Engineer: The target is a DUF5063 domain-containing protein from Gammaproteobacteria, with this sequence: MNIEASIKEFVDFILVESVDGDDLGLLLEHLDKLPIIVSSAKFTFDEKEYADTPSKDYKTIRSKIESRFPKIGYYNTVLEISEKLENTEISVGDAVDDLADIVGDLLDVLWYFKNTSEDDALWHLEQSYISHWGLHLRSIQLYLHDLWW

The starting binder is a nanobody: QVQLVESGGGLVQPGGSLRLSCAASGFDLDDYTMNWVRQPPGKGLEWVSDIFGFFNYATYADSVEGRFTIIRDNDKKMVYLQMTSLKTEDTAVYYCARGDWLSDSPDDLDGLDYEGQGTQVTVSS

Predicted complex (target, then binder):
Amino acid sequence: MNIEASIKEFVDFILVESVDGDDLGLLLEHLDKLPIIVSSAKFTFDEKEYADTPSKDYKTIRSKIESRFPKIGYYNTVLEISEKLENTEISVGDAVDDLADIVGDLLDVLWYFKNTSEDDALWHLEQSYISHWGLHLRSIQLYLHDLWW
Amino acid sequence: QVQLVESGGGLVQPGGSLRLSCAASGFDLDDYTMNWVRQPPGKGLEWVSDIFGFFNYATYADSVEGRFTIIRDNDKKMVYLQMTSLKTEDTAVYYCARGDWLSDSPDDLDGLDYEGQGTQVTVSS
Repeated sequence: MNIEASIKEFVDFILVESVDGDDLGLLLEHLDKLPIIVSSAKFTFDEKEYADTPSKDYKTIRSKIESRFPKIGYYNTVLEISEKLENTEISVGDAVDDLADIVGDLLDVLWYFKNTSEDDALWHLEQSYISHWGLHLRSIQLYLHDLWW
Repeated sequence: QVQLVESGGGLVQPGGSLRLSCAASGFDLDDYTMNWVRQPPGKGLEWVSDIFGFFNYATYADSVEGRFTIIRDNDKKMVYLQMTSLKTEDTAVYYCARGDWLSDSPDDLDGLDYEGQGTQVTVSS
């Protein structure tokens, strides 16, 4: 599997491809591939110090996602998943923000592929999945599954 | 109908400054990496600078770093090249070129989208 190419294909689908409308089935298929891509990453931690990733244009990223997927939006979710069933706090998910968070972290990974090392990029792919965009992924997947099935 | 129209070139003395402009139409500017590429007299294409689509990030050829600044204005659909401390070696036709939003342009300059005629910069005493 070419991980860099697979990540680029996902980002292209979300931000750049100009297709008619609102094919949420294709969106769900692309989202479902991401955990497999992450699980295929093999790397040795790269101890070199590199510059931080540049800032991203979140306004543009969000605007393109809203335009690309006009039928997704806000949904109910919980603030924290835990085994404590008492005092569960309801929260509001934002599917556009979920995609922007996923894509934003994957843009950083693509930047690392070009500007650092393959091992460093793969480490960031795994770490960002574990610590940040993985939760957004599962949240939007559940929303989309319930919405269309 | 992608269009890229370069302007702002001219004759300038060494040490002078110029600002080149590239007017873009027919596409969303932020979906692409935008490049400045130059062709010195009797030579092939030489990459100058790029600015990435979804990042606030620009890179420069070693020969121009610290002297040139690439600027993207998505609202006006413009890309600029602010040139300072110009040298006779900077004499060239300057082209604005479109690459894939993450493409690294130094390796394949012929693969970029060139739609304009370029703008001539001449640095001479």

How does it sit on the target?

Analyst: Every structure and outcome here is a computed prediction, not an observation. Numbering runs sequentially along each chain, without an antibody scheme.

The binder's Phe54 rests against the target's Leu15, Val16, Lys64 and Leu107. Binder Trp101 lies among target Lys8, Val11, Asp12, Val16, Leu107 and Leu110. Beside them, binder Phe55 and Tyr57 meet target Pro54 and Trp111. The binder's Asp28, Asp30 and Asp31 form salt bridges with target Lys64, while its Asp100 pairs with target Lys8, close to the like charge of target Asp12.

Engineer: That design is the incumbent until something beats it. What happens with N56S, W101H and L102M together?

Analyst: Binder Asn56 hydrogen-bonds to target Ser55, Trp101 covers its patch and hydrogen-bonds to target Asp12, and Leu102 touches target Leu110 and Lys114. The trial underperforms badly in silico and yields no reliable pose. Shrinking the tryptophan may cost nonpolar contact, but the swaps cannot be judged separately.

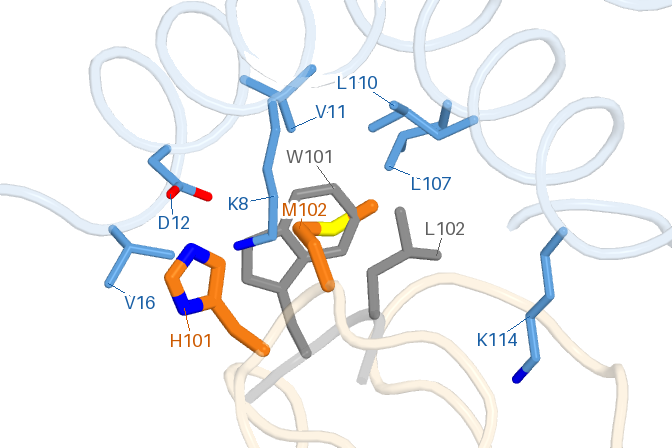
W101H and L102M near target Lys8, Asp12, Leu110 and Lys114, with old side chains gray, new ones orange and target residues blue. In every panel, a dashed line is a polar contact in that particular model; a bond that most other predictions lack is treated as absent in the text.

Engineer: What about Y57R?

Analyst: The binder's tyrosine leans on target Pro54 and Trp111. With arginine, the design is far less likely to bind, by the model, and its placement is uncertain. Those target rings probably suit another ring better than a flexible, charged chain.

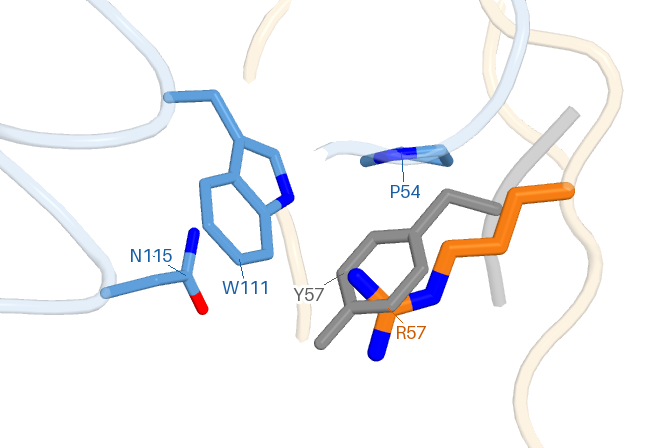
Y57R beside target Pro54, Trp111 and Asn115.

Engineer: And S103E?

Analyst: Binder Ser103 only grazes target Lys114. The predicted result is about level, so the incumbent stays. The glutamate finds no lasting partner despite the nearby lysine, and binder Tyr57 loses touch with target Trp111. Placing opposite charges near each other does not ensure a salt bridge.

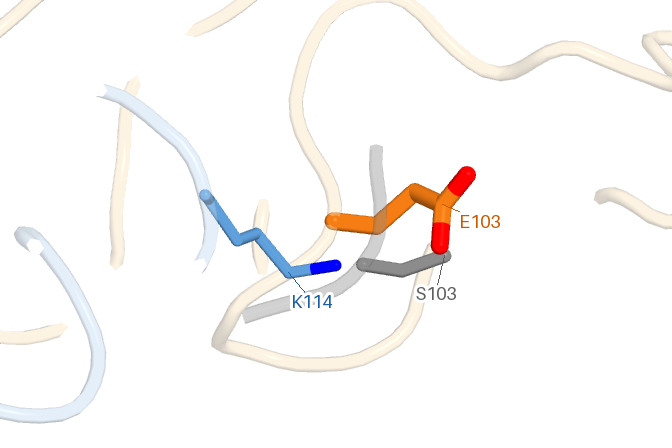
S103E with target Lys114.

Engineer: How do D30R, Y57M and L102R fare together?

Analyst: Binder Asp30 meets target Thr60 and Lys64, Tyr57 meets target Pro54 and Trp111, and Leu102 meets target Leu110 and Lys114. This combination underperforms in silico, with no dependable pose to inspect. Both arginines replace residues beside target lysines, so repulsion is plausible, though losing the tyrosine could also matter.

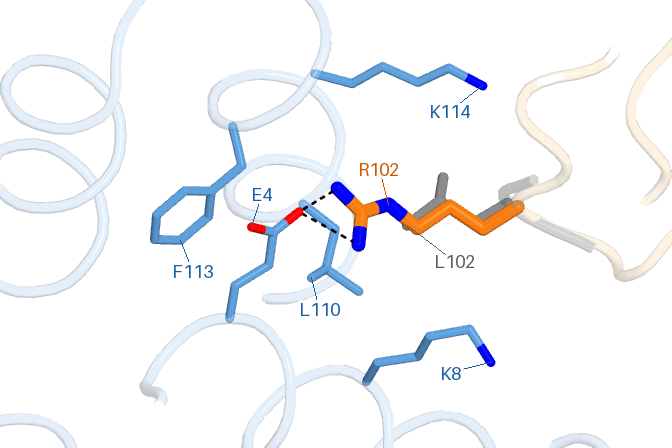
L102R among target Glu4, Lys8, Leu110, Phe113 and Lys114.

Engineer: What does G53P do?

Analyst: Binder Gly53 has no stable contact with the target. The swap outperforms the incumbent in silico and is carried forward. Proline makes no lasting contact either, but its neighbour Phe54 now reaches target Ile61. Proline restricts the backbone, so it may hold the loop in a shape that presents that ring well.

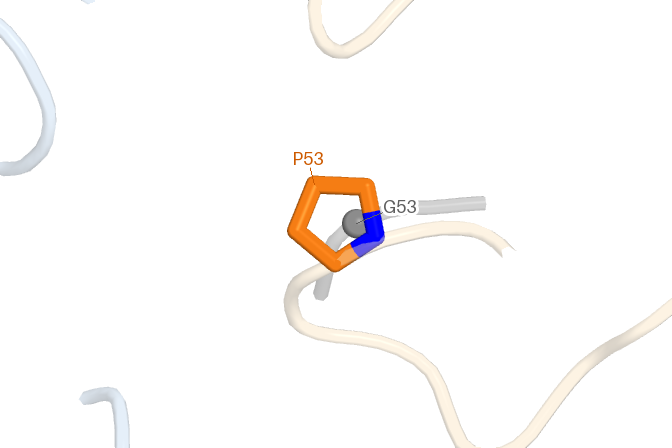
G53P, with no target residue close enough to draw.

Engineer: With Pro53 in place, what about Y57F?

Analyst: In this incumbent, binder Tyr57 rests on target Pro54. Removing its hydroxyl makes the design less likely to bind, by the model. The ring keeps that contact, while binder Asp100 loses its salt bridge to target Lys8. The hydroxyl seems useful, though the local contacts do not show why.

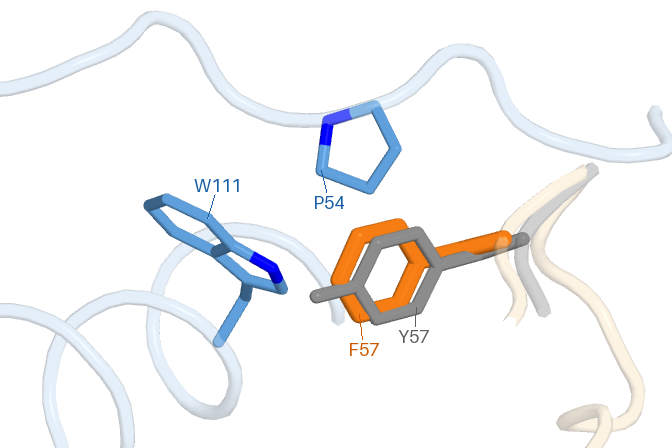
Y57F next to target Pro54 and Trp111.

Engineer: And F55G?

Analyst: Binder Phe55 lies against target Pro54, Lys56 and Leu107. Glycine underperforms by a wide margin in silico, leaving no trustworthy pose. Removing the side chain probably sacrifices packing and loosens the loop that carries binder Phe54.

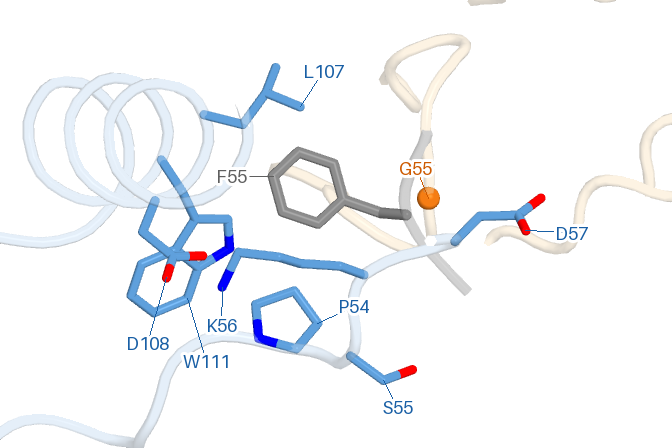
F55G with target Pro54, Lys56, Leu107 and Trp111.

Engineer: What comes of D30T, N56R and A58S?

Analyst: Binder Asp30 touches target Thr60 and pairs with Lys64, Asn56 hydrogen-bonds to target Ser55, and Ala58 has no regular partner. The model finds little difference, and the swaps are not kept. Binder Thr30 hydrogen-bonds to target Lys64, while Ser58 stays unengaged. Binder Arg56 keeps the backbone bond to target Ser55, bonds to the backbone of Lys56 and forms a salt bridge with Asp57. However, binder Phe54 loses target Ile61, so gains and losses may cancel.

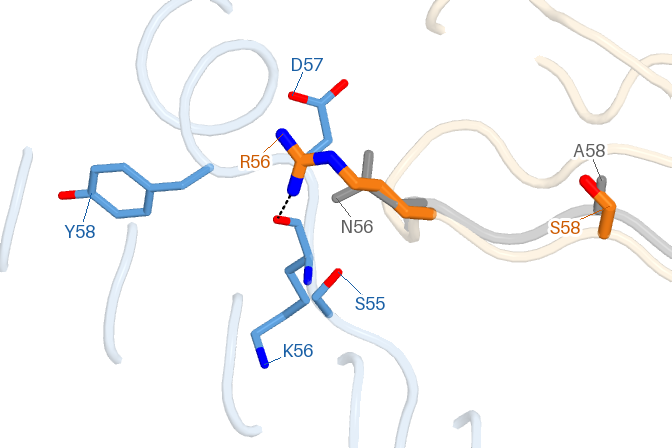
N56R and A58S along target Ser55, Lys56, Asp57 and Tyr58.

Engineer: What about D30T alone?

Analyst: The binder's aspartate again starts against target Thr60 and Lys64. Predicted binding is essentially unchanged, and the incumbent stands. Threonine still touches Thr60 and replaces the salt bridge with a hydrogen bond, while binder Phe54 again loses target Ile61. The charge at this position appears dispensable.

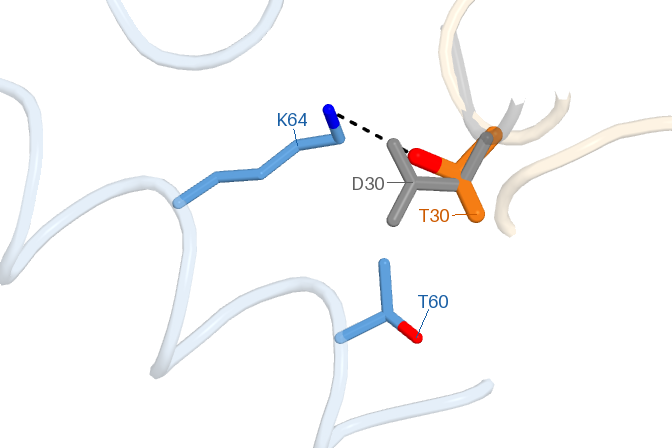
D30T beside target Thr60 and Lys64.

Engineer: How does L102Y fare?

Analyst: Binder Leu102 currently touches target Lys8 and Leu110. With tyrosine, the design is far more likely to bind, by the model, and becomes the incumbent. The new side chain spans target Glu4, Lys8, Leu110 and Lys114, hydrogen-bonding to Glu4 and the backbone of Leu110. Binder Asn56 also gains a bond to the backbone of target Lys56.

A broad ring with a polar tip probably suits this mixture of hydrocarbon surface and hydrogen-bond partners. That apparently outweighs the contacts lost between binder Asp100, Trp101 and Ser103 and target Lys8, Val16 and Lys114, respectively.

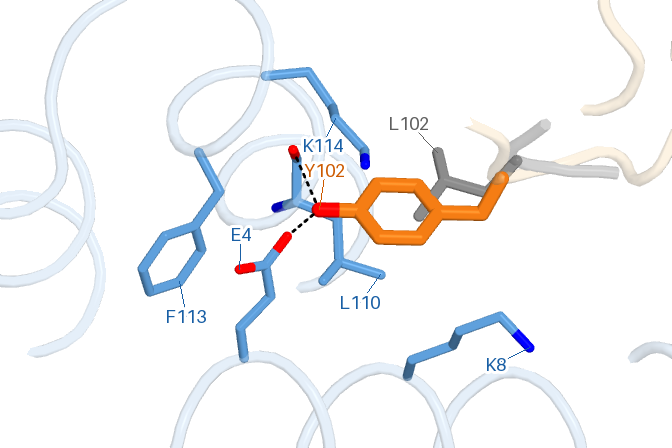
L102Y among target Glu4, Lys8, Leu110, Phe113 and Lys114.

Engineer: And N56R by itself on that design?

Analyst: Binder Asn56 now hydrogen-bonds to target Ser55 and Lys56 and touches Asp57. The swap underperforms in silico. Arginine gains a salt bridge with target Asp57, but of those hydrogen bonds only the backbone pairing with Ser55 survives. The earlier trial containing this swap was neutral, so its cost may depend on context: here the asparagine has more to lose.

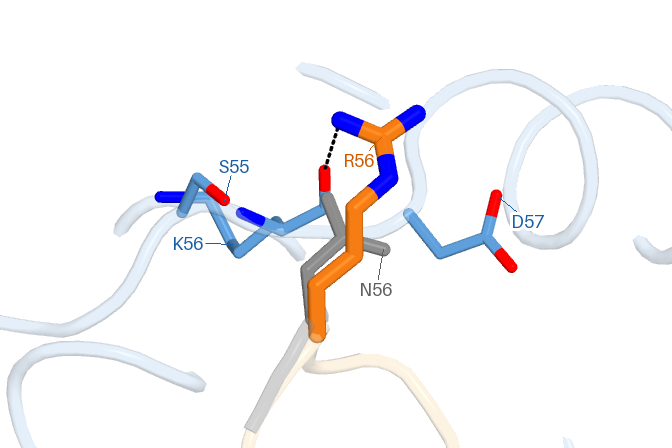
N56R against target Ser55, Lys56 and Asp57.

Engineer: What happens with F54K, N56T and Y102F?

Analyst: Binder Phe54 sits among target Leu15, Val16, Ile61, Lys64 and Leu107. Binder Asn56 bonds to target Ser55 and Lys56, and Tyr102 to target Glu4 and Leu110. By the model, this variant is much less likely to bind, and no convincing pose emerges. It puts a charge in a largely nonpolar site, alters a bonding side chain and removes a hydroxyl, any of which could contribute.

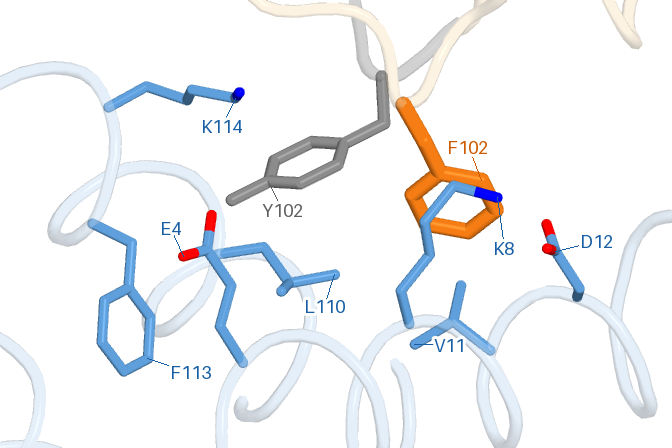
Y102F laid onto the earlier design's pose, near target Glu4, Lys8, Leu110 and Lys114.

Engineer: What about D30T, F55I and D104Y?

Analyst: Binder Asp30 pairs with target Lys64, Phe55 touches target Pro54, Lys56, Leu107 and Trp111, and Asp104 pairs with target Lys114. Together the swaps outperform the incumbent in silico, and all are kept.

Binder Thr30 hydrogen-bonds to target Lys64, Ile55 retains target Pro54 and Lys56, and Tyr104 lies against target Lys114. Elsewhere, binder Asp28 regains its salt bridge to target Lys64, and Tyr57 meets target Trp111 and hydrogen-bonds to Asn115. The smaller residue at 55 may let that tyrosine settle. D30T alone was neutral earlier, which points toward the other swaps, but neither is isolated.

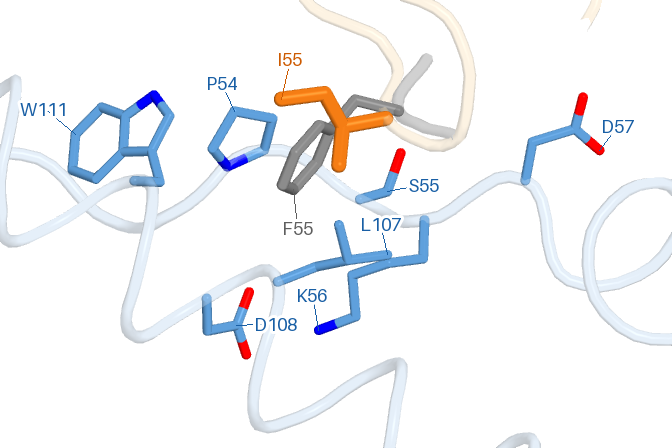
F55I with target Pro54, Lys56, Leu107 and Trp111.

Engineer: From there, what does I55L do?

Analyst: Binder Ile55 contacts target Pro54 and Lys56. Leucine leaves the design less likely to bind, by the model, although it keeps both and adds target Trp111. The contacts do not explain this. Perhaps isoleucine's branching near the backbone fits the loop better.

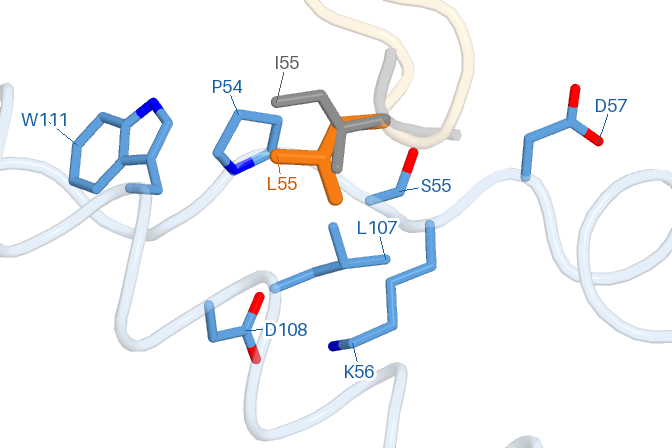
I55L near target Pro54, Lys56 and Trp111.

Engineer: And F54R?

Analyst: Binder Phe54 nestles among target Leu15, Val16, Ile61, Lys64 and Leu107, with its backbone bonded to that of target Asp57. Arginine underperforms severely in silico, and the binder cannot be placed with confidence. A positive charge probably fits poorly among greasy side chains and beside a lysine, consistent with the trial containing F54K.

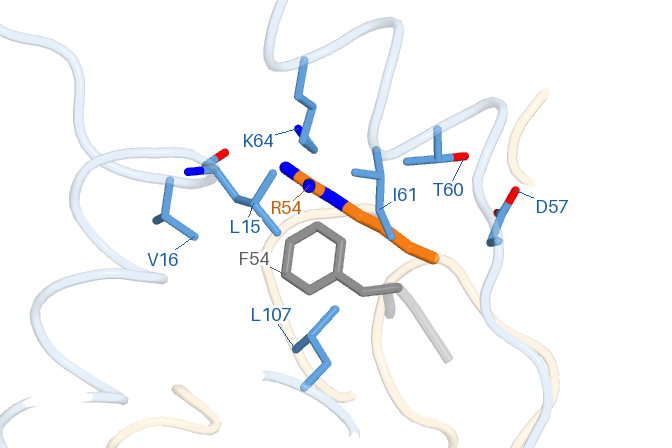
F54R laid onto the earlier design's pose, among target Leu15, Val16, Ile61, Lys64 and Leu107.

Engineer: How does W101V turn out?

Analyst: Binder Trp101 covers target Lys8, Val11, Leu107 and Leu110 and hydrogen-bonds to Asp12. The model makes the valine variant far less likely to bind. Valine reaches only target Val16, and binder Phe54 loses target Val16, Lys64 and Leu107. Being nonpolar seems insufficient: the large indole probably fills the site, supplies a hydrogen bond and helps keep Phe54 seated.

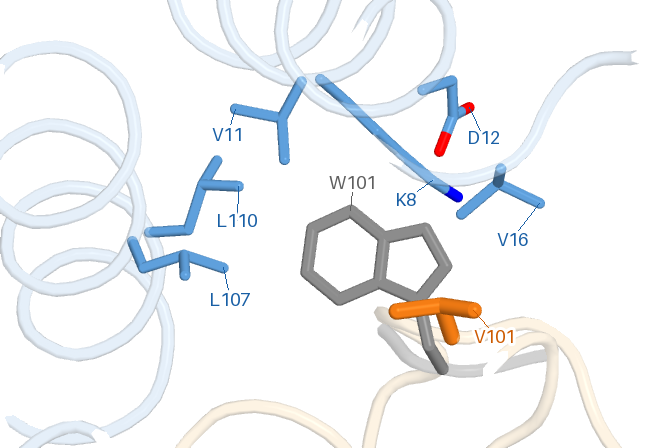
W101V among target Lys8, Val11, Asp12, Val16, Leu107 and Leu110.

Engineer: What about D28P, I55V and Y102I?

Analyst: Binder Asp28 pairs with target Lys64, Ile55 touches target Pro54 and Lys56, and Tyr102 spans target Glu4, Lys8, Leu110 and Lys114. In silico, the trial underperforms heavily and gives no credible pose. Losing the tyrosine is a reasonable suspect given its earlier benefit, but the other swaps may share the blame.

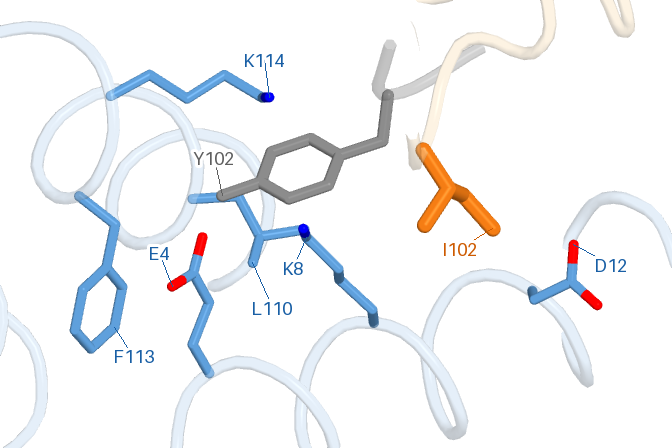
Y102I near target Glu4, Lys8, Leu110 and Lys114.

Engineer: And I55P?

Analyst: Binder Ile55 still rests against target Pro54 and Lys56. With proline, the design is much less likely to bind, by the model, and its position is unresolved. Proline helps at binder position 53, but here it may distort the backbone between Phe54 and Asn56, both of which hydrogen-bond to the target's backbone.

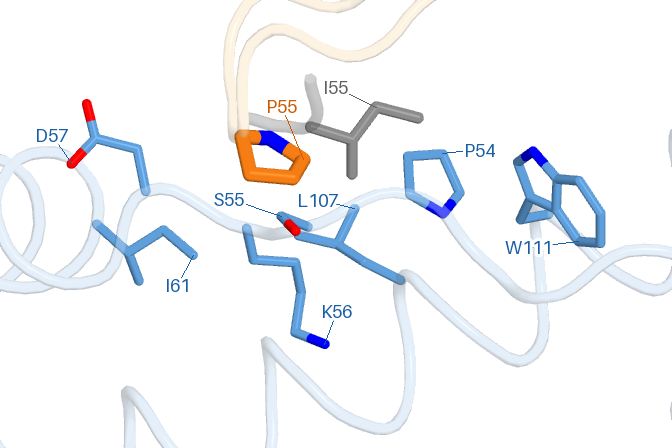
I55P beside target Pro54, Ser55, Lys56 and Asp57.

Engineer: Which design is best overall?

Analyst: The incumbent carrying D30T, G53P, F55I, L102Y and D104Y. It far outperforms the start in silico, and its interface is predicted with confidence. Its sequence is: QVQLVESGGGLVQPGGSLRLSCAASGFDLTDYTMNWVRQPPGKGLEWVSDIFPFINYATYADSVEGRFTIIRDNDKKMVYLQMTSLKTEDTAVYYCARGDWYSYSPDDLDGLDYEGQGTQVTVSS

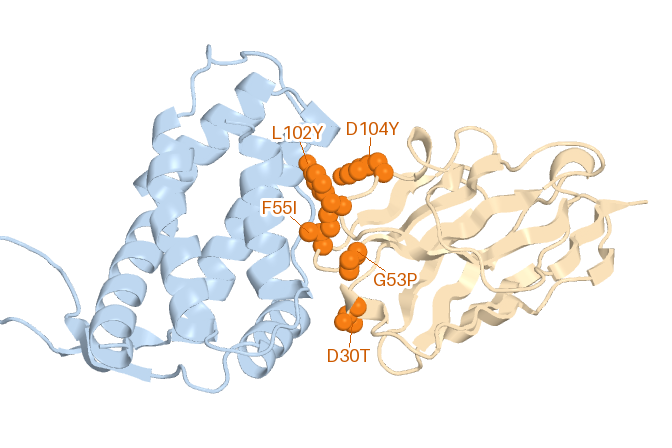
The whole final complex, with the target pale blue, the binder pale orange and side chains that differ from the start as orange spheres.

Engineer: So what does this target want from a binder?

Analyst: The predictions favor an aromatic core. That means phenylalanine at binder position 54 for the nonpolar patch around target Leu15 and Ile61, tryptophan at 101 to cover target Val11 and Leu107 while bonding to Asp12, and tyrosine at 102 to reach target Glu4 and the Leu110 backbone.

Around that core, they favor the binder's Pro53, probably for loop shape, Ile55 for nonpolar contact, Asn56 for hydrogen bonding and Tyr57 with its hydroxyl. Binder Asp28 and Asp31 complement target Lys64, while position 30 accepts threonine. Binder Tyr104 fits against target Lys114, though its own contribution is unresolved.

They disfavor arginine at binder positions 54 and 57, a small residue at 101, and glycine, proline or even leucine at 55. An added contact or salt bridge is no guarantee of better predicted binding, so each swap is best judged by what happens across the whole interface.